# Antibody Fv designs against an eL8/eL30/eS12/Gadd45 domain protein

The target was a ribosomal protein eL8/eL30/eS12/Gadd45 domain-containing protein from Peptostreptococcaceae.

Target sequence: MKSSVLTLLGFAAKSGNLVTGEDALVNEIRRNSLRLLIIAQDASDNTKKKLSDKAKSYGVDFYICFSKDEISRAIGKENRAAVGIKNAEFHKRLKELLGGEPYVKDKGI

Starting Fv, with heavy chain (HC) and light chain (LC) each numbered sequentially: VH: EVQLVESGGGVVQPGRSLRLSCAASGFTSDFALEHWVRQAPGKGLEWVAVILVDVGTTYYADSVKGRFTISRDNSKSTLYLQMNNLRAEDTAVYYCARTDLDSDSESDTPSVPFQYWGQGTLVTVSS VL: QSVLTQPPSVSAAPGQKVTISCSGSSSNIRSGAVSWYQQLPGTAPKLLIYDDNKRASGIPDRFSGSKSGTSATLGITGLQTGDEADYYCGTFDTSGDPYVFGGGTKLTVL

Structure prediction before any mutation:
């Protein structure tokens, strides 16, 4: 499962279906064009709060899982604390692998 | 039990087209990557293309991009490779291969094991 | 042009040990899980090792895999004449084509 999610993230990045970068992610959330957000568990508390608050406000599914290193290696980047998916079909498959309901919703982040 | 069977290989002139098929049987999940991998005579393995079976998203090796199209008819569990504008360097045995994505792994890195392989079908591009 | 570099050939006597190296980069072997494949003459490749060091079902424990930095190694102990084959490493690549193989190593058992 963990390896399958990371494989799918790498494939999404290769196929032009992945958004990364905090400013880019916030912009896509505000434009209502982001369907799924994954935030690294070891992202800073400020980053987790900022992105999860935005996702919650705009009704974007989000999960807090994996490390920054795992996400960054999967997509061929460095120091990436979060990634987002705009494509509905990638969103559907990732949600199924991650267990249906978002792993972490607004629990006071 | 599980099986991949390629067909459609043959001898074709440069610039012509050919379509390969790969029939899958015995697999219980549609969450998989299915690939074409080729091997020129006396040479090593070269990855060609992949499709995410359920979703339909594809990716191609730079060497075939724009000329080859991978597709799948999920109702027939059959993978295809449409090869257009064939060149002599496309001469190879073409294998279909499959990676199941619903396996649990504690690996923290992307995994791409080609778990299942067909027998291969030979394509000869001869002028 | 293999993205992953393997020696073209290796050889050893029955009962001995060999290692086969696979050299890559930070965009593949370091970041991706390494697999190894055996191709017996006239047959399709068969998965031996996945996730760097895990044996596929039915593969005897005299086959082993390891990884350090940007290099991976397949080890084969207790060589048998039936081990004569071509061996390929493979992994995910984040910079070029996403699935890459080494050029292959021909193992001869003398």
């Amino acid at each position: 499962m963990k390896s399958s999610v990371l494989t799918l993230l790498g494939f999404a990045a290769k196929s032009g279906n992945l958004v990364t970068g905090e400013d880019a992610l916030v912009n896509e959330i505000r434009r209502n064009s982001l369907r799924l957000l994954i935030i690294a568990q070891d992202a800073s508390d400020n980053t987790k709060k900022k992105l999860s608050d935005k996702a919650k406000s705009y009704g974007v599914d989000f999960y807090i899982c994996f490390s920054k290193d795992e996400i960054s290696r999967a997509i061929g980047k460095e120091n990436r604390a979060a990634v987002g998916i705009k494509n509905a079909e990638f969103h559907k498959r990732l949600k199924e692998l991650l267990g249906g309901e978002p792993y972490v919703k607004d629990k006071g982040i | 039990e599980v099986q991949l069977v390629e067909s459609g290989g043959g001898v074709v002139q440069p610039g012509r087209s050919l379509r390969l098929s790969c029939a899958a049987s015995g697999f219980t999940s549609d969450f998989a990557l299915e690939h074409w991998v080729r091997q020129a005579p006396g040479k090593g393995l070269e990855w060609v293309a992949v499709i995410l079976v359920d979703v339909g998203t594809t990716y191609y090796a730079d060497s075939v991009k724009g000329r080859f199209t991978i597709s799948r008819d999920n109702s027939k569990s059959t993978l295809y490779l449409q090869m257009n504008n064939l060149r002599a360097e496309d001469t190879a045995v073409y294998y279909c291969a499959r990676t199941d994505l619903d396996s649990d792994s504690e690996s923290d890195t992307p995994s791409v094991p080609f778990q299942y392989w067909g027998q291969g079908t030979l394509v000869t591009v001869s002028s | 042009q293999s993205v992953l570099t393997q020696p073209p050939s290796v050889s050893a006597a029955p009962g001995q040990k060999v290692t086969i190296s696979c050299s890559g980069s930070s965009s593949n072997i370091r970041s991706g899980a390494v697999s190894w494949y055996q191709q017996l003459p006239g047959t399709a490749p068969k998965l031996l090792i996945y996730d760097d060091n895990k044996r596929a079902s039915g593969i005897p424990d005299r086959f082993s895999g390891s990884k350090s930095g940007t290099s991976a190694t397949l080890g084969i102990t207790g060589l048998q004449t039936g081990d004569e084959a071509d061996y390929y490493c493979g992994t995910f690549d984040t910079s070029g084509d996403p699935y890459v193989f080494g050029g292959g190593t021909k193992l001869t058992v003398l």

All structures and binding outcomes described here were computed rather than measured.

## HC D54K and HC T57S

For this design, binding was expected to be much stronger than that of the starting sequence. In CDR-H2, HC K54 gave up the aspartate's salt bridge to target R93, which paired with HC D30 instead. HC S57 lay against target F11 and F90, as threonine had. Neither change could be credited alone, and both entered the parent sequence.

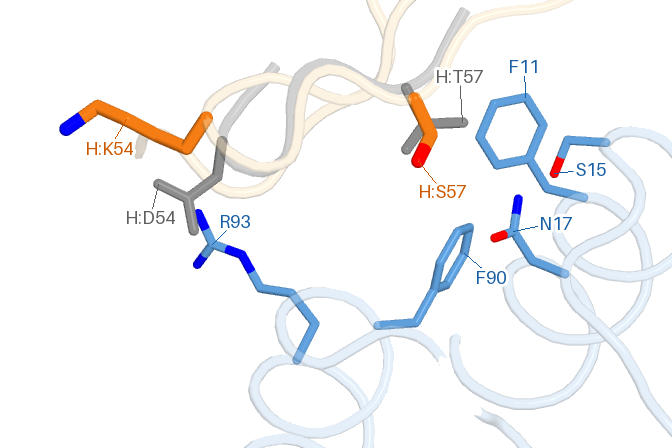
HC D54K and T57S near target F11, F90 and R93, with old side chains gray, new ones orange and target residues blue. Here and below, any dashes link polar atoms that lie close in one sampled model; some don't hold up in repeat predictions, and the text doesn't count them.

## HC S57V and LC F92E

This design behaved as a severely compromised binder in the predictions. HC V57 still met target F11 and F90, but LC E92 in CDR-L3 lost the phenylalanine's contact with target G10, and the pose shifted. A carboxylate was probably a poor substitute for a ring lying against a helix, although the valine may also have contributed.

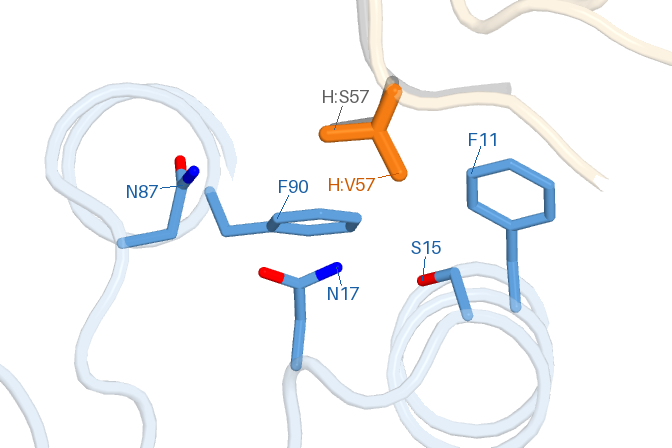
HC S57V with target F11, S15 and F90.

## LC R30G and LC G32A

Predicted binding by this design resembled that of the parent sequence. In CDR-L1, LC G30 kept the backbone hydrogen bond to target R73, suggesting that the arginine side chain was dispensable. LC residue 32 made no lasting target contact as either glycine or alanine. Neither change was retained.

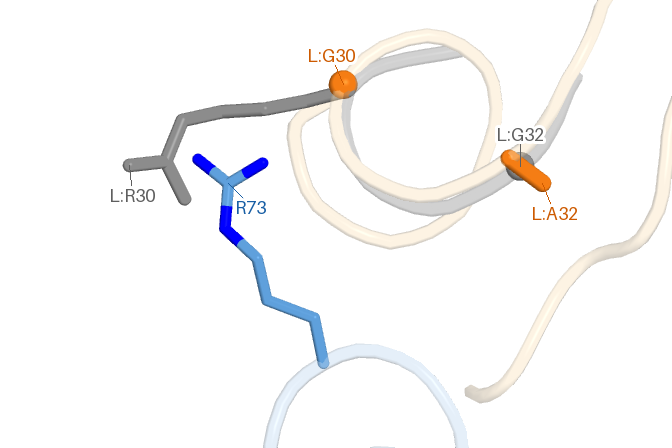
LC R30G and G32A with target R73.

## HC T109N and LC R30P

Binding was expected to be far weaker than that of the parent sequence. The backbone hydrogen bonds from HC T109, in CDR-H3, to target S3 and from LC R30 to target R73 both disappeared. The pose shifted, leaving HC N109 just grazing target R93. Proline lacks an amide hydrogen and restricts the backbone, which may explain why it fared differently from glycine, but its effect was not isolated.

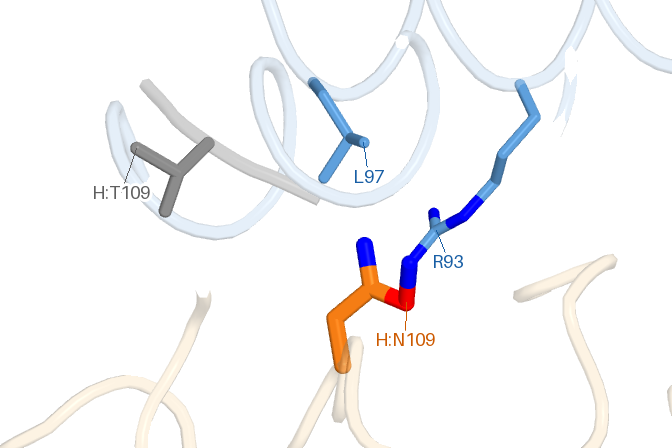
HC T109N with target R93 and L97, the old binder superimposed on the new pose.

## HC Y59L and LC G96Y

This design was modelled as a poorer binder than the parent sequence. HC L59 in CDR-H2 kept the tyrosine's contacts with target K14 and S15 and added F11, while LC Y96 preserved the backbone hydrogen bond to K14. Elsewhere, HC S57 lost target F90 and some hydrogen bonds rearranged. These mixed effects did not clearly explain the decline.

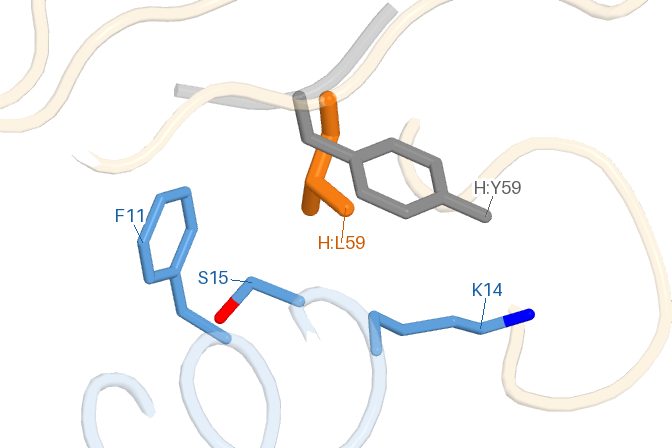
HC Y59L with target F11, K14 and S15.

## HC L33R and HC S107I

Computed binding trailed far behind that of the parent sequence. HC L33 in CDR-H1 had only brushed target T7, and HC S107 in CDR-H3 had brushed K2 and S3. The new design could not be placed reliably on the target, so its contacts offered no explanation.

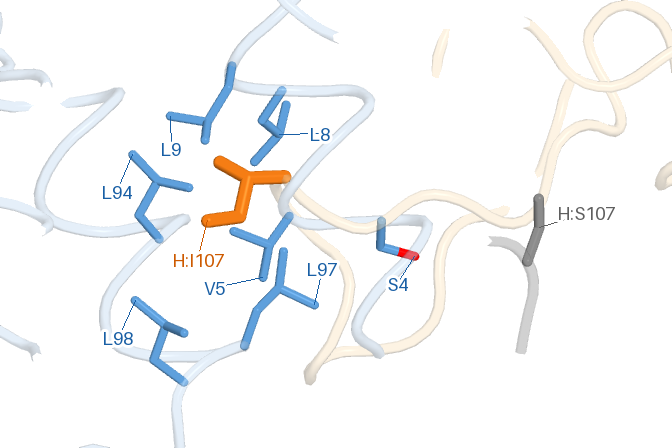
HC S107I with target S4, V5 and L8, the variant superimposed on the parent's pose.

## LC T94R

For LC T94R, much weaker binding was expected. Like threonine, the arginine in CDR-L3 hydrogen-bonded through its backbone to target K14 and rested against G76. The unchanged contacts did not account for the loss, although a long cation may have been unwelcome near target K14, R73 and K77.

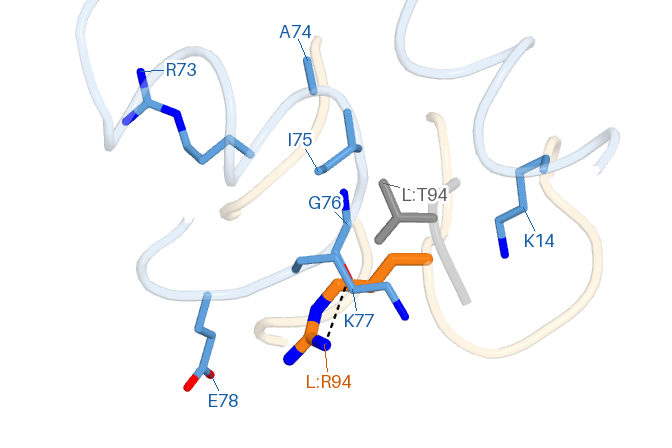
LC T94R with target K14, R73, G76 and K77.

## HC L33S and HC P110H

This design behaved as a greatly impaired binder in the calculations, with no dependable pose. HC L33 had lightly touched target T7, while HC P110 in CDR-H3 had nestled against L6, T7 and A74. Proline's compact, rigid ring plausibly suited that patch better than histidine, but both designs lacking HC L33 had now fared badly.

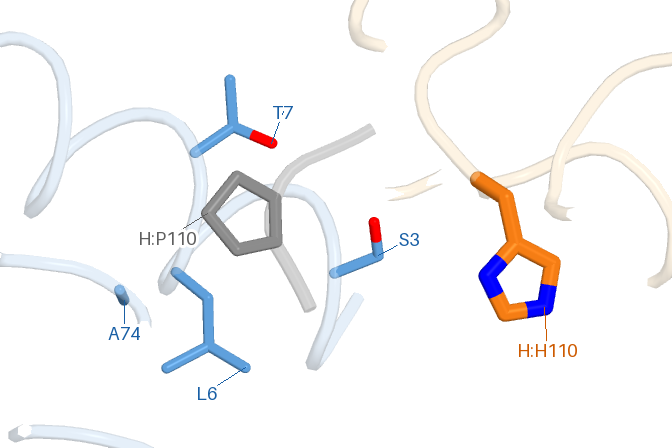
HC P110H with target S3, L6, T7 and A74, the variant superimposed on the parent's pose.

## HC V53I and HC S111R

Predicted binding fell far short of that of the parent sequence. HC I53 in CDR-H2 lost the valine's marginal contact with target R93, and the HC D30 backbone hydrogen bond to R93 also vanished. HC R111 in CDR-H3 kept the serine's backbone bond to target T7 and reached S3. The added bulk evidently brought no net benefit, though the cause of so large a loss was unclear.

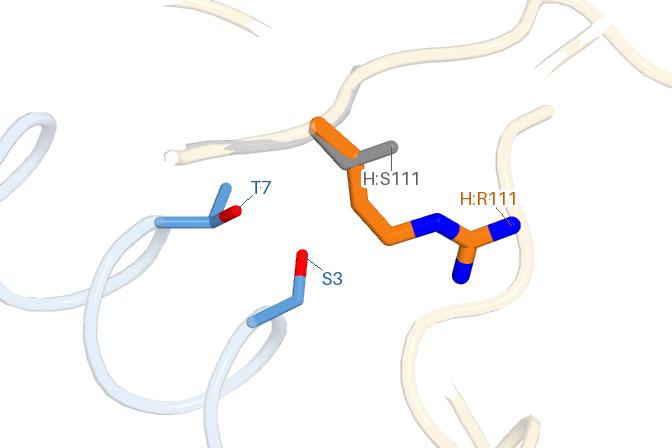
HC S111R with target S3 and T7.

## HC V55I

For HC V55I, binding was expected to be much stronger than that of the parent sequence. This CDR-H2 valine had touched target E89 and R93, and isoleucine also reached F90. HC L33 gained contact with target F11, and HC Y59 formed hydrogen bonds to S15 and the F11 backbone, although a few other contacts lapsed. The extra carbon probably seated the loop better on the aromatic surface, and the change was carried forward.

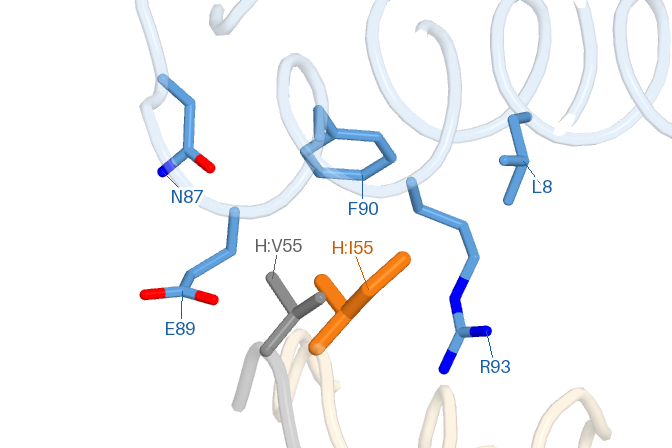
HC V55I with target E89, F90 and R93.

## HC K54D

This reversion was modelled as a much poorer binder than the new parent sequence. Lysine had scarcely reached target R93, whereas aspartate restored the salt bridge. However, HC L33 lost target F11, HC D108 lost its salt bridge to target R73, and LC R30 no longer leaned on R73. Those losses may have outweighed the recovered ion pair, and lysine was kept.

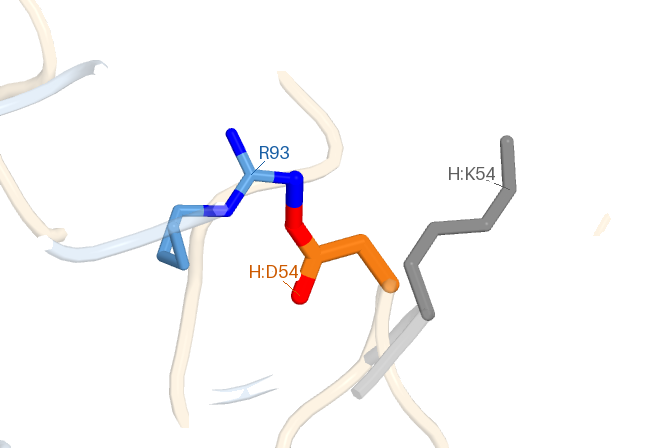
HC K54D with target R93.

## HC S103N and LC D93E

Computed binding lagged far behind that of the parent sequence. HC N103 in CDR-H3 turned a glancing contact with target M1 into a backbone-to-backbone hydrogen bond. LC E93 lost the aspartate's backbone bond to target K14, and HC Y59 lost its bonds to target F11 and S15. The region around K14 thus appeared to matter more than the target's N-terminus.

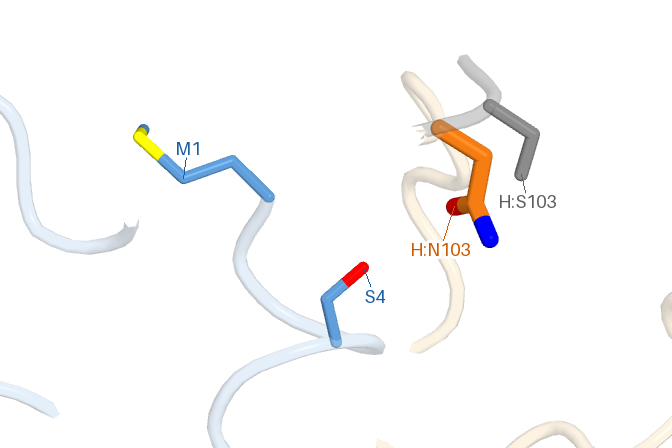
HC S103N with target M1 and S4.

## HC K54D and HC F114L

For this pair, binding was expected to be stronger than that of the parent sequence. HC D54 again bridged to target R93, HC L52 exchanged target F11 for L8, and HC I55 lost R93. Neither phenylalanine nor leucine at HC 114 held a target contact. Because K54D alone had fared badly in the same parent, the rescue pointed to F114L, perhaps through an effect on CDR-H3 conformation. Both changes were kept.

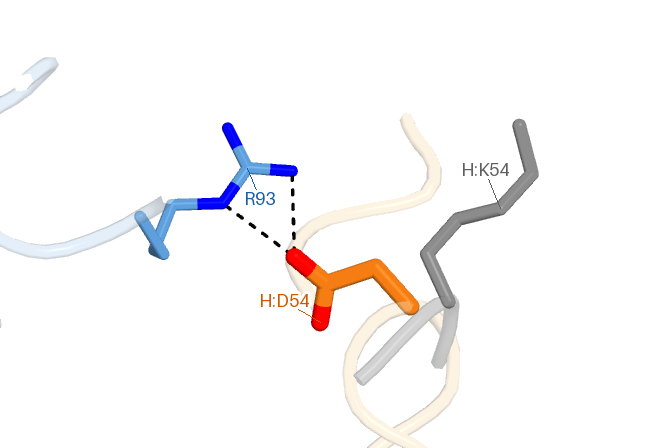
HC K54D with target R93.

## HC S105K and HC D108E

This design behaved as the equal of the parent sequence in the predictions. In CDR-H3, HC S105 had skimmed target M1 and S3, and lysine skimmed only S3. HC E108, like aspartate, lay against target E70, leaving like charges close together. The interface differed little, and neither change was adopted.

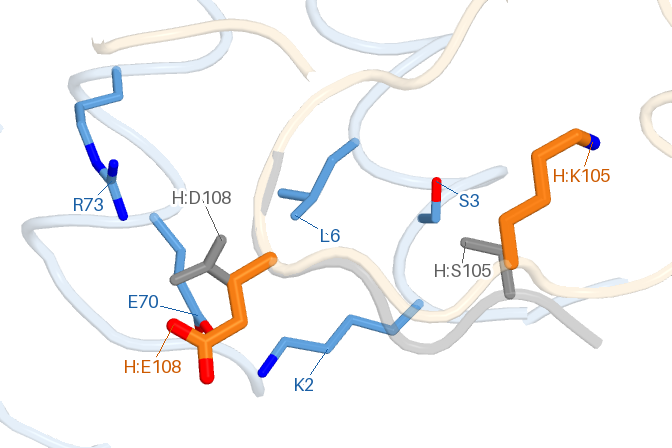
HC S105K and D108E with target S3, E70 and R73.

## The final design

The best design carried HC T57S, V55I and F114L, with HC D54 restored. It had a confidently modelled interface and was predicted to bind far better than the starting Fv.

Final sequence: VH: EVQLVESGGGVVQPGRSLRLSCAASGFTSDFALEHWVRQAPGKGLEWVAVILVDIGSTYYADSVKGRFTISRDNSKSTLYLQMNNLRAEDTAVYYCARTDLDSDSESDTPSVPLQYWGQGTLVTVSS VL: QSVLTQPPSVSAAPGQKVTISCSGSSSNIRSGAVSWYQQLPGTAPKLLIYDDNKRASGIPDRFSGSKSGTSATLGITGLQTGDEADYYCGTFDTSGDPYVFGGGTKLTVL

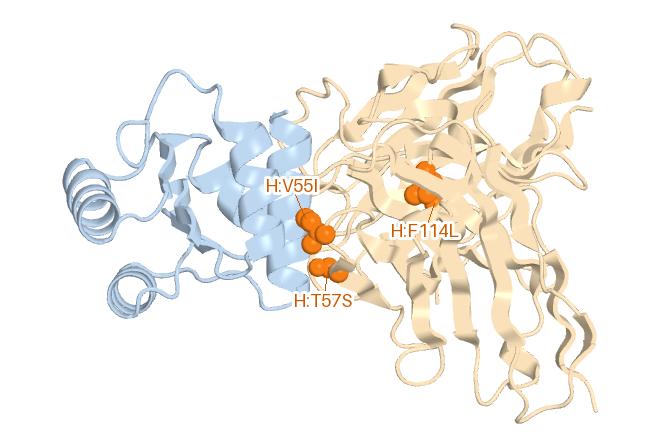
The final complex, with the target pale blue, the binder pale orange and side chains that differ from the start as orange spheres.

## What the target wanted from a binder

The predictions favored nonpolar cover for target L8, F11 and F90, supplied by HC F31, L33, V50, L52 and I55. Isoleucine at HC 55 gave the clearest single gain. Small HC S57 sat beside target F90, while HC Y59 combined a ring with hydrogen bonding at F11 and S15.

The favored designs held target K14 through the backbones of LC D93, T94 and G96, with LC F92 covering target G10. In CDR-H3, backbone bonds secured target S3, S4 and T7, and compact HC P110 fitted against L6 and A74. Target R93 paired with HC D30 and D54, although aspartate at HC 54 was favored only alongside the noncontacting HC L114.

The predictions argued against arginine at LC 94. Less certainly, since the changes came in pairs, they disfavored polar replacements at HC 33 and LC 92, bulkier residues at HC 109 to 111, glutamate at LC 93 and proline at LC 30. Overall, they favored a closer nonpolar fit that preserved backbone hydrogen bonds over the simple addition of charge.